Nanobody variants against a RelE/ParE family toxin

The target is a type II toxin-antitoxin system RelE/ParE family toxin from Pseudomonadota.

Target sequence: MPSVIVTQSARADLVRLREFLLEHSTQAANRFGRTLADVLDALAVNPRLGRPVESVVGLHRLVIPFGAAGYVLHYRYITDADGLFVLTIRHSREQGD

Starting nanobody, numbered sequentially along the chain: QVQLVESGGGSVQAGGSLRLSCAASGSTSRISVRGWYRQAPGKQRELVAAIYNSGLALYADFVKGRFTISRDNAKNTVYLQMNSLKPEDTAVYYCKARVRLTPNRRNTVDYWGQGTQVTVSS

All structures and binding effects described here are predicted by computation, and none has been measured in a laboratory.

The first variant carries L56V in the binder's CDR2, where the leucine rests against T35, D38 and V39 on a target helix. It ranks about level with the starting design, which remains the working design. The valine keeps D38 and V39 but gives up T35, and the pose shifts. Binder S54 now packs against target D38, binder L58 reaches target A42, and binder Y59 forms a backbone hydrogen bond with target N46, while binder L47 loses touch with N46. The gains and losses appear to cancel.

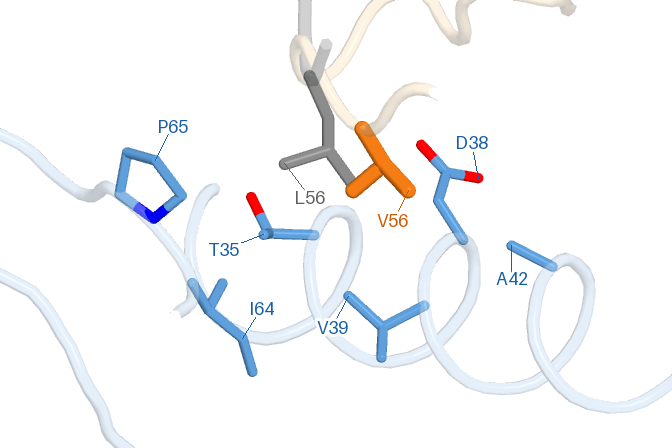
L56V near target T35, D38 and V39, with the old side chain in gray, the new one in orange and target residues in blue. Each close-up shows one of several predicted models, with close polar atoms joined by dashes; the text goes by what most predictions agree on, which may be fewer bonds.

Y52K replaces a CDR2 tyrosine that lies against target D38, D41 and A42 and hydrogen bonds to D41 and the backbone of A42. The variant underperforms badly in silico, with no reliable pose, and is dropped. A lysine might seem a natural partner for the aspartates, but its flexible chain probably cannot stand in for a broad, rigid ring lying on the helix.

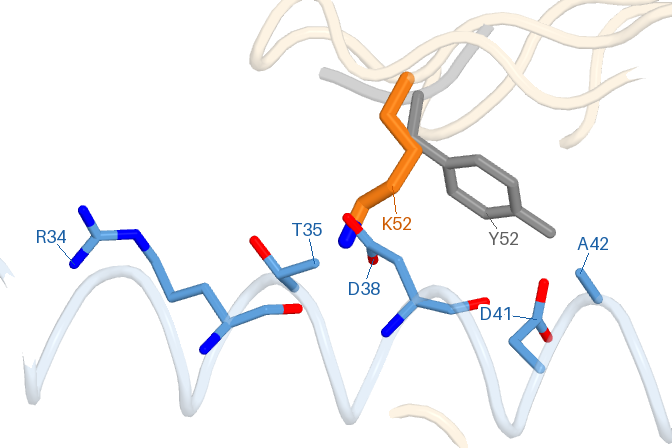
Y52K laid onto the earlier design's pose, with target D38, D41 and A42.

In CDR3, R98Q replaces an arginine that only grazes target D41 and V45. The modelled interaction gets stronger, and this variant becomes the working design. The glutamine brushes V45 alone, and binder Y52 loses its contact with D41 and its hydrogen bond to the A42 backbone. These losses do not explain the gain. A shorter, neutral side chain may simply sit more easily in a loop already rich in arginine.

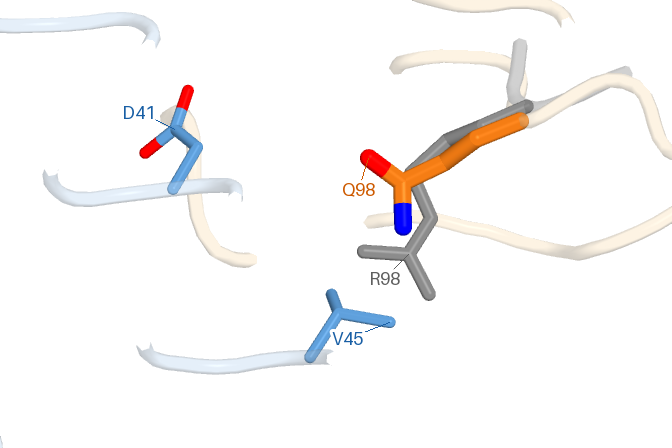
R98Q beside target D41 and V45.

R106S changes another CDR3 arginine, one with no persistent contact with the target. This variant ranks lower, so R106 stays. The serine makes no lasting contact either, which leaves the cause unclear. The arginine could help through the loop's shape or through passing attraction to the acidic face of the target helix.

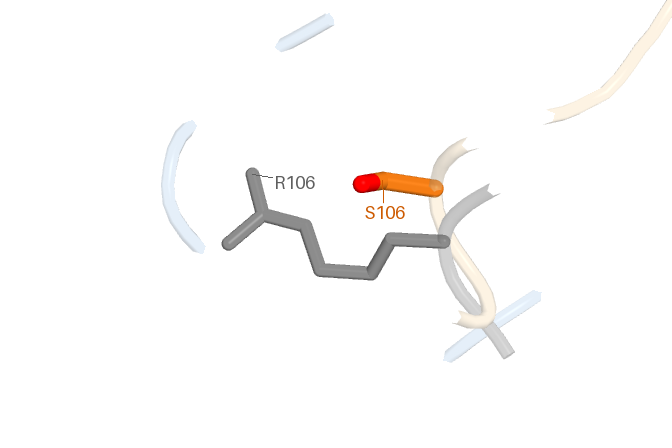
R106S, with no target residue close enough to be drawn.

Y52T puts a small, branched side chain in place of the binder tyrosine, which now packs against target D38 and A42. The modelled interface deteriorates sharply, and the tyrosine is kept. No dependable binding arrangement emerges. Threonine retains a hydroxyl but holds it close to the backbone, and likely covers too little of the helix.

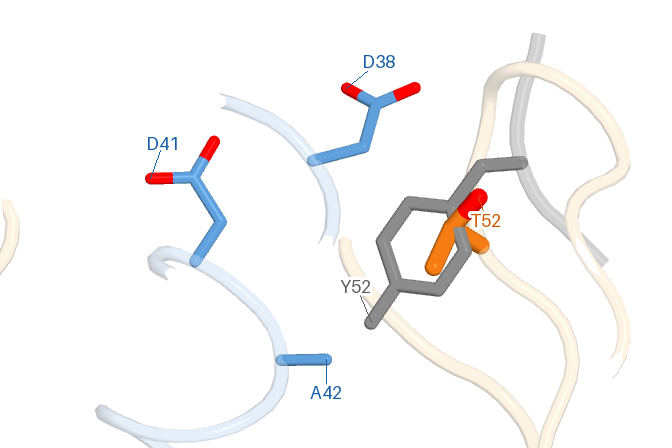
Y52T with target D38, D41 and A42.

Y52N exchanges the same ring, resting on target D38 and A42, for a short amide. It is computed to be strongly unfavorable and is set aside. The nanobody again has no well-defined position on the target. Asparagine can donate and accept hydrogen bonds, so polar groups alone seem unable to replace the ring's surface.

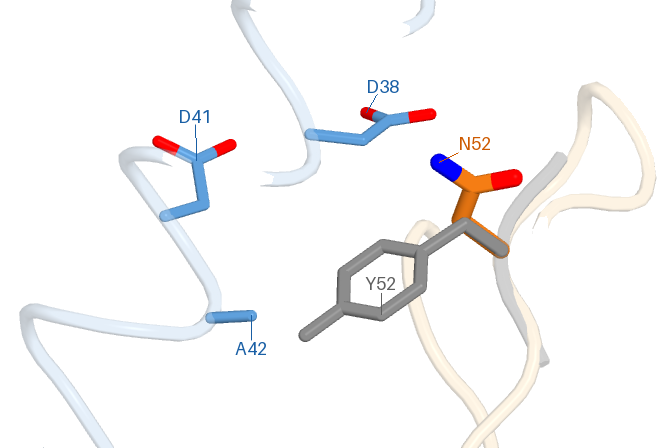
Y52N laid onto the earlier design's pose, with target D38, D41 and A42.

Q98W introduces tryptophan where the binder's glutamine lightly brushes target V45. The variant ranks far lower, leaving Q98 in place. Its pose is too uncertain to assign contacts. Although V45 offers a nonpolar partner, the bulky indole may crowd this spot or disturb the fold of CDR3.

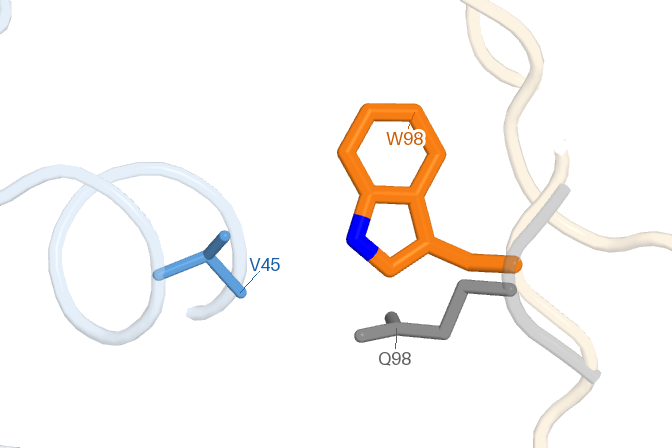
Q98W beside target V45.

With Y52L, an aliphatic side chain replaces the binder tyrosine that covers target D38 and A42. The modelled interaction gets much weaker, no credible pose is found, and the working design is unchanged. Hydrophobicity is apparently not enough either. Taken with lysine, threonine and asparagine, this suggests a need for the size and flat shape of the ring, though its hydroxyl may also contribute.

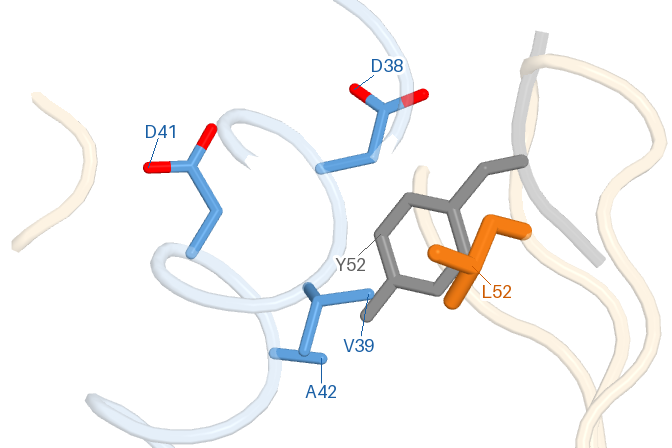
Y52L with target D38, V39, D41 and A42.

V33A trims a CDR1 valine that has no regular contact with the target. It outperforms the working design in silico and takes its place, together with the earlier R98Q. The alanine makes no steady contact itself, but binder S54 gains packing against target R34 and a backbone hydrogen bond with target D38, and binder R105 now lies against target D41. The effect looks indirect: less bulk at position 33 may let CDR2 and CDR3 settle onto the helix.

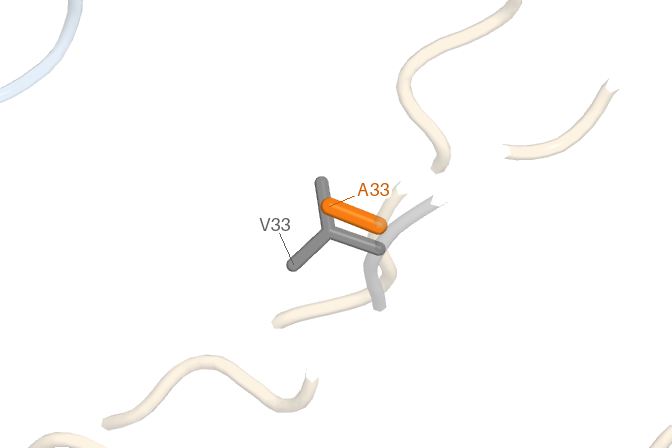
V33A, with no target residue near enough to be shown.

L56E places a carboxylate where the binder's leucine packs against target T35, D38 and V39. The result is a steep drop in rank, with no trustworthy pose, so the leucine stays. Glutamate would bring negative charge close to D38 and to the nonpolar V39. Repulsion and the cost of shedding water are likely causes, consistent with the earlier tolerance of valine here.

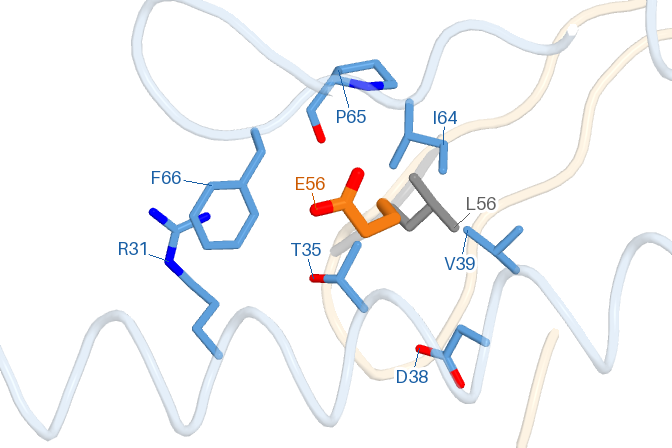
L56E laid onto the earlier design's pose, with target T35, D38 and V39.

Y59G removes the side chain of a CDR2 tyrosine that makes only glancing contact with target L49. The computed ranking is essentially unchanged, and the replacement is not carried forward. Glycine keeps the faint contact with L49, while binder R106 loses packing against target A44 that it has in the current working design. This tyrosine's ring seems to add little to the interface, in contrast to that of Y52.

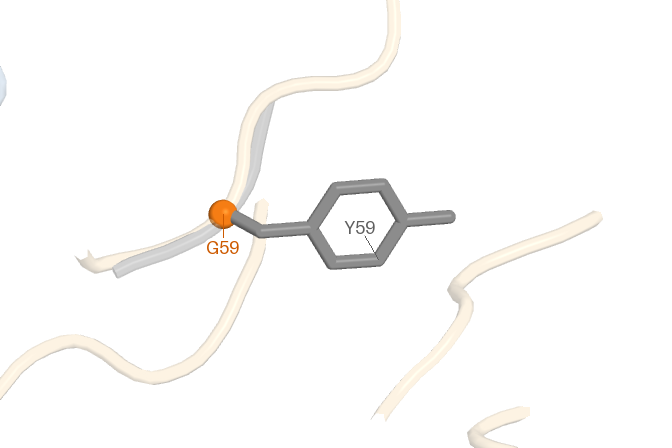
Y59G, with no target residue within drawing range.

S54D alters a CDR2 serine that packs against target R34 and hydrogen bonds with target D38, including through the backbone. The modelled interface deteriorates severely, and the variant is discarded. It has no settled pose. Aspartate could in principle pair with R34, but it is larger than serine and replaces a hydrogen bond donor with a negative charge right beside D38, and both changes probably hurt.

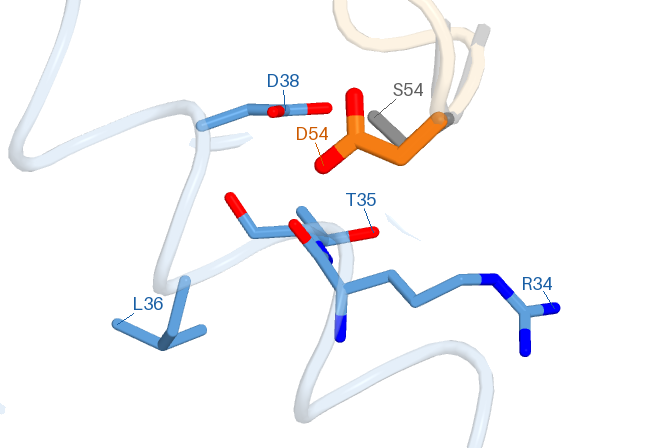
S54D laid onto the earlier design's pose, with target R34, T35 and D38.

S54N offers a neutral amide in place of that serine, with its packing on target R34 and hydrogen bonds to D38. This variant falls far below the working design in silico and yields no reliable pose, so S54 is retained. Since asparagine is uncharged, repulsion cannot be the whole story at this position. The site likely needs serine's small size and the precise placement of its hydroxyl.

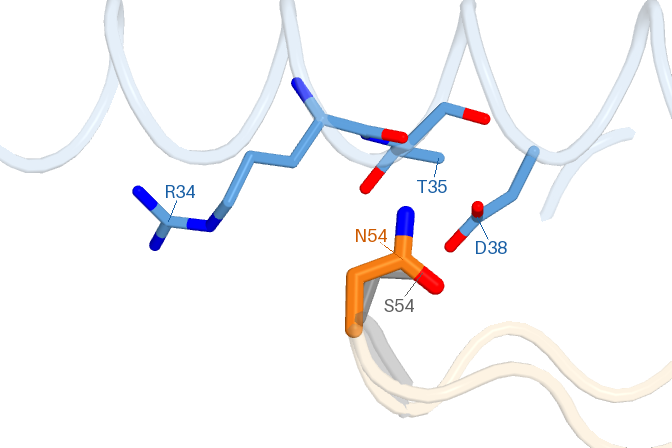
S54N laid onto the earlier design's pose, with target R34, T35 and D38.

R105V replaces a CDR3 arginine that lies along target A37 and D41 and forms salt bridges with D38 and D41. The modelled interaction gets weaker, and the arginine stays. Valine only skims D41. Binder R100 also loses a salt bridge with D41, and binder R106 leaves target A44. Binder Y52 recovers its packing and hydrogen bond with D41 and its hydrogen bond to the A42 backbone, but these evidently do not compensate. A long, positive side chain appears well matched to the two aspartates, which sit about one helical turn apart.

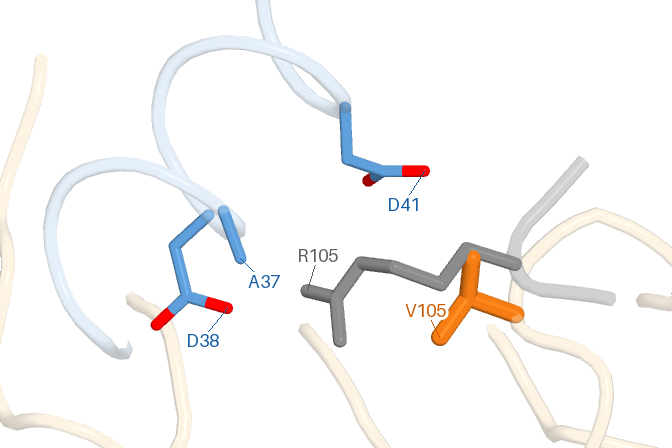
R105V with target A37, D38 and D41.

Q98R restores the original arginine where the binder's glutamine just reaches target V45. The replacement is computed to be unfavorable, and the working design keeps Q98. The arginine packs more fully against V45, yet binder R100 and R106 lose their salt bridges with target D41, and R106 comes away from target A44. Added length and charge may unsettle the neighboring arginines. Glutamine thus ranks above arginine both with and without V33A.

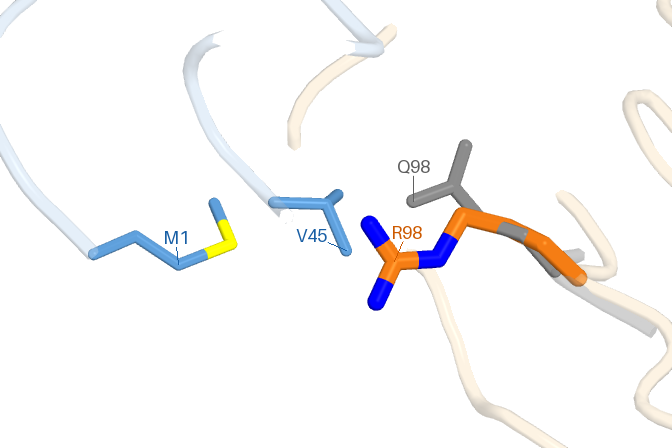
Q98R with target M1 and V45.

L56V is tried again, now alongside V33A and R98Q, replacing the leucine that contacts target T35, D38 and V39. The modelled interface improves, and the variant becomes the working design. The valine packs only against T35, while binder L58 gains contact with target V39 and framework residue D61 comes against target R51. Binder R100 loses its salt bridge with D41 and binder R106 its packing on A44, so neither seems essential. The shorter side chain may let L58 and the framework move closer. The same replacement made no real difference in the starting design, so its value seems to depend on one or both of the intervening replacements.

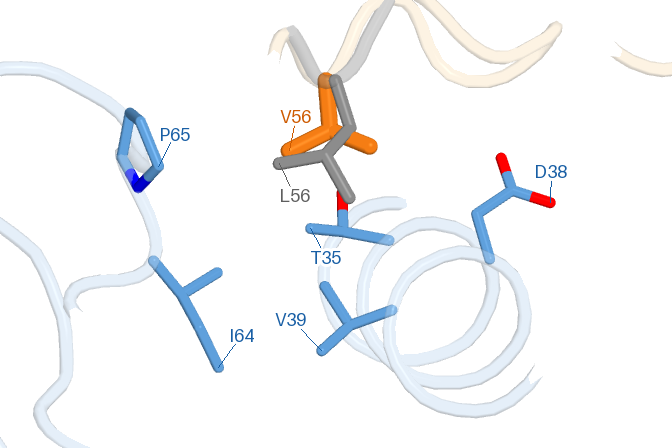
L56V in the design carrying V33A and R98Q, with target T35, D38 and V39.

The best design overall carries V33A, L56V and R98Q. It ranks far higher than the start, and its interface is predicted with confidence.

Final sequence: QVQLVESGGGSVQAGGSLRLSCAASGSTSRISARGWYRQAPGKQRELVAAIYNSGVALYADFVKGRFTISRDNAKNTVYLQMNSLKPEDTAVYYCKAQVRLTPNRRNTVDYWGQGTQVTVSS

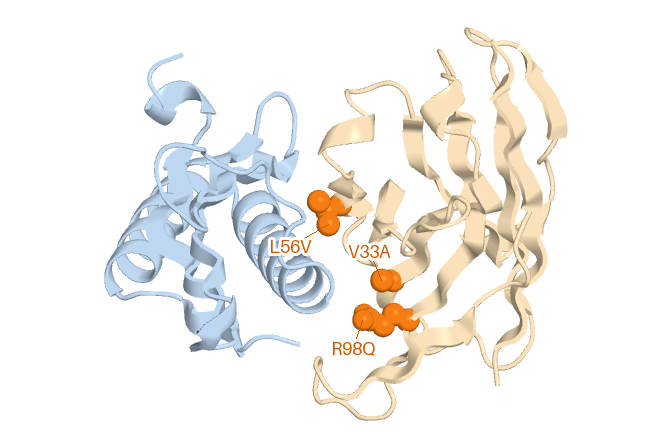
The whole final complex, with the target in pale blue, the binder in pale orange and the side chains that differ from the start as orange spheres.

The predictions favor a binder that covers the target helix from R34 to A42 with a mix of close packing and positive charge. Binder position 52 is best served by tyrosine lying over target D38 and A42, position 54 by a small serine that hydrogen bonds to D38, and position 105 by an arginine that bridges D38 and D41. Position 56 suits a nonpolar side chain against target T35, with valine preferred in the final setting. Beyond these, binder L58 packs against target V39 and L49, binder Y37 and L47 meet target N46, and binder D61 forms a salt bridge with target R51, although the like charge of binder K64 lies nearby. These supporting positions were not varied, so their importance is untested.

Away from the main contacts, the predictions favor alanine at binder position 33, glutamine at 98 and keeping arginine at 106, while the ring at 59 appears dispensable. They disfavor acidic side chains at 54 or 56 near target D38, even modest enlargement at 54, nonaromatic replacements at 52, loss of the arginine at 105, and tryptophan or arginine at 98. Each replacement that raised the computed ranking made a side chain smaller, which suggests that this target rewards leaving the main contact residues room to settle.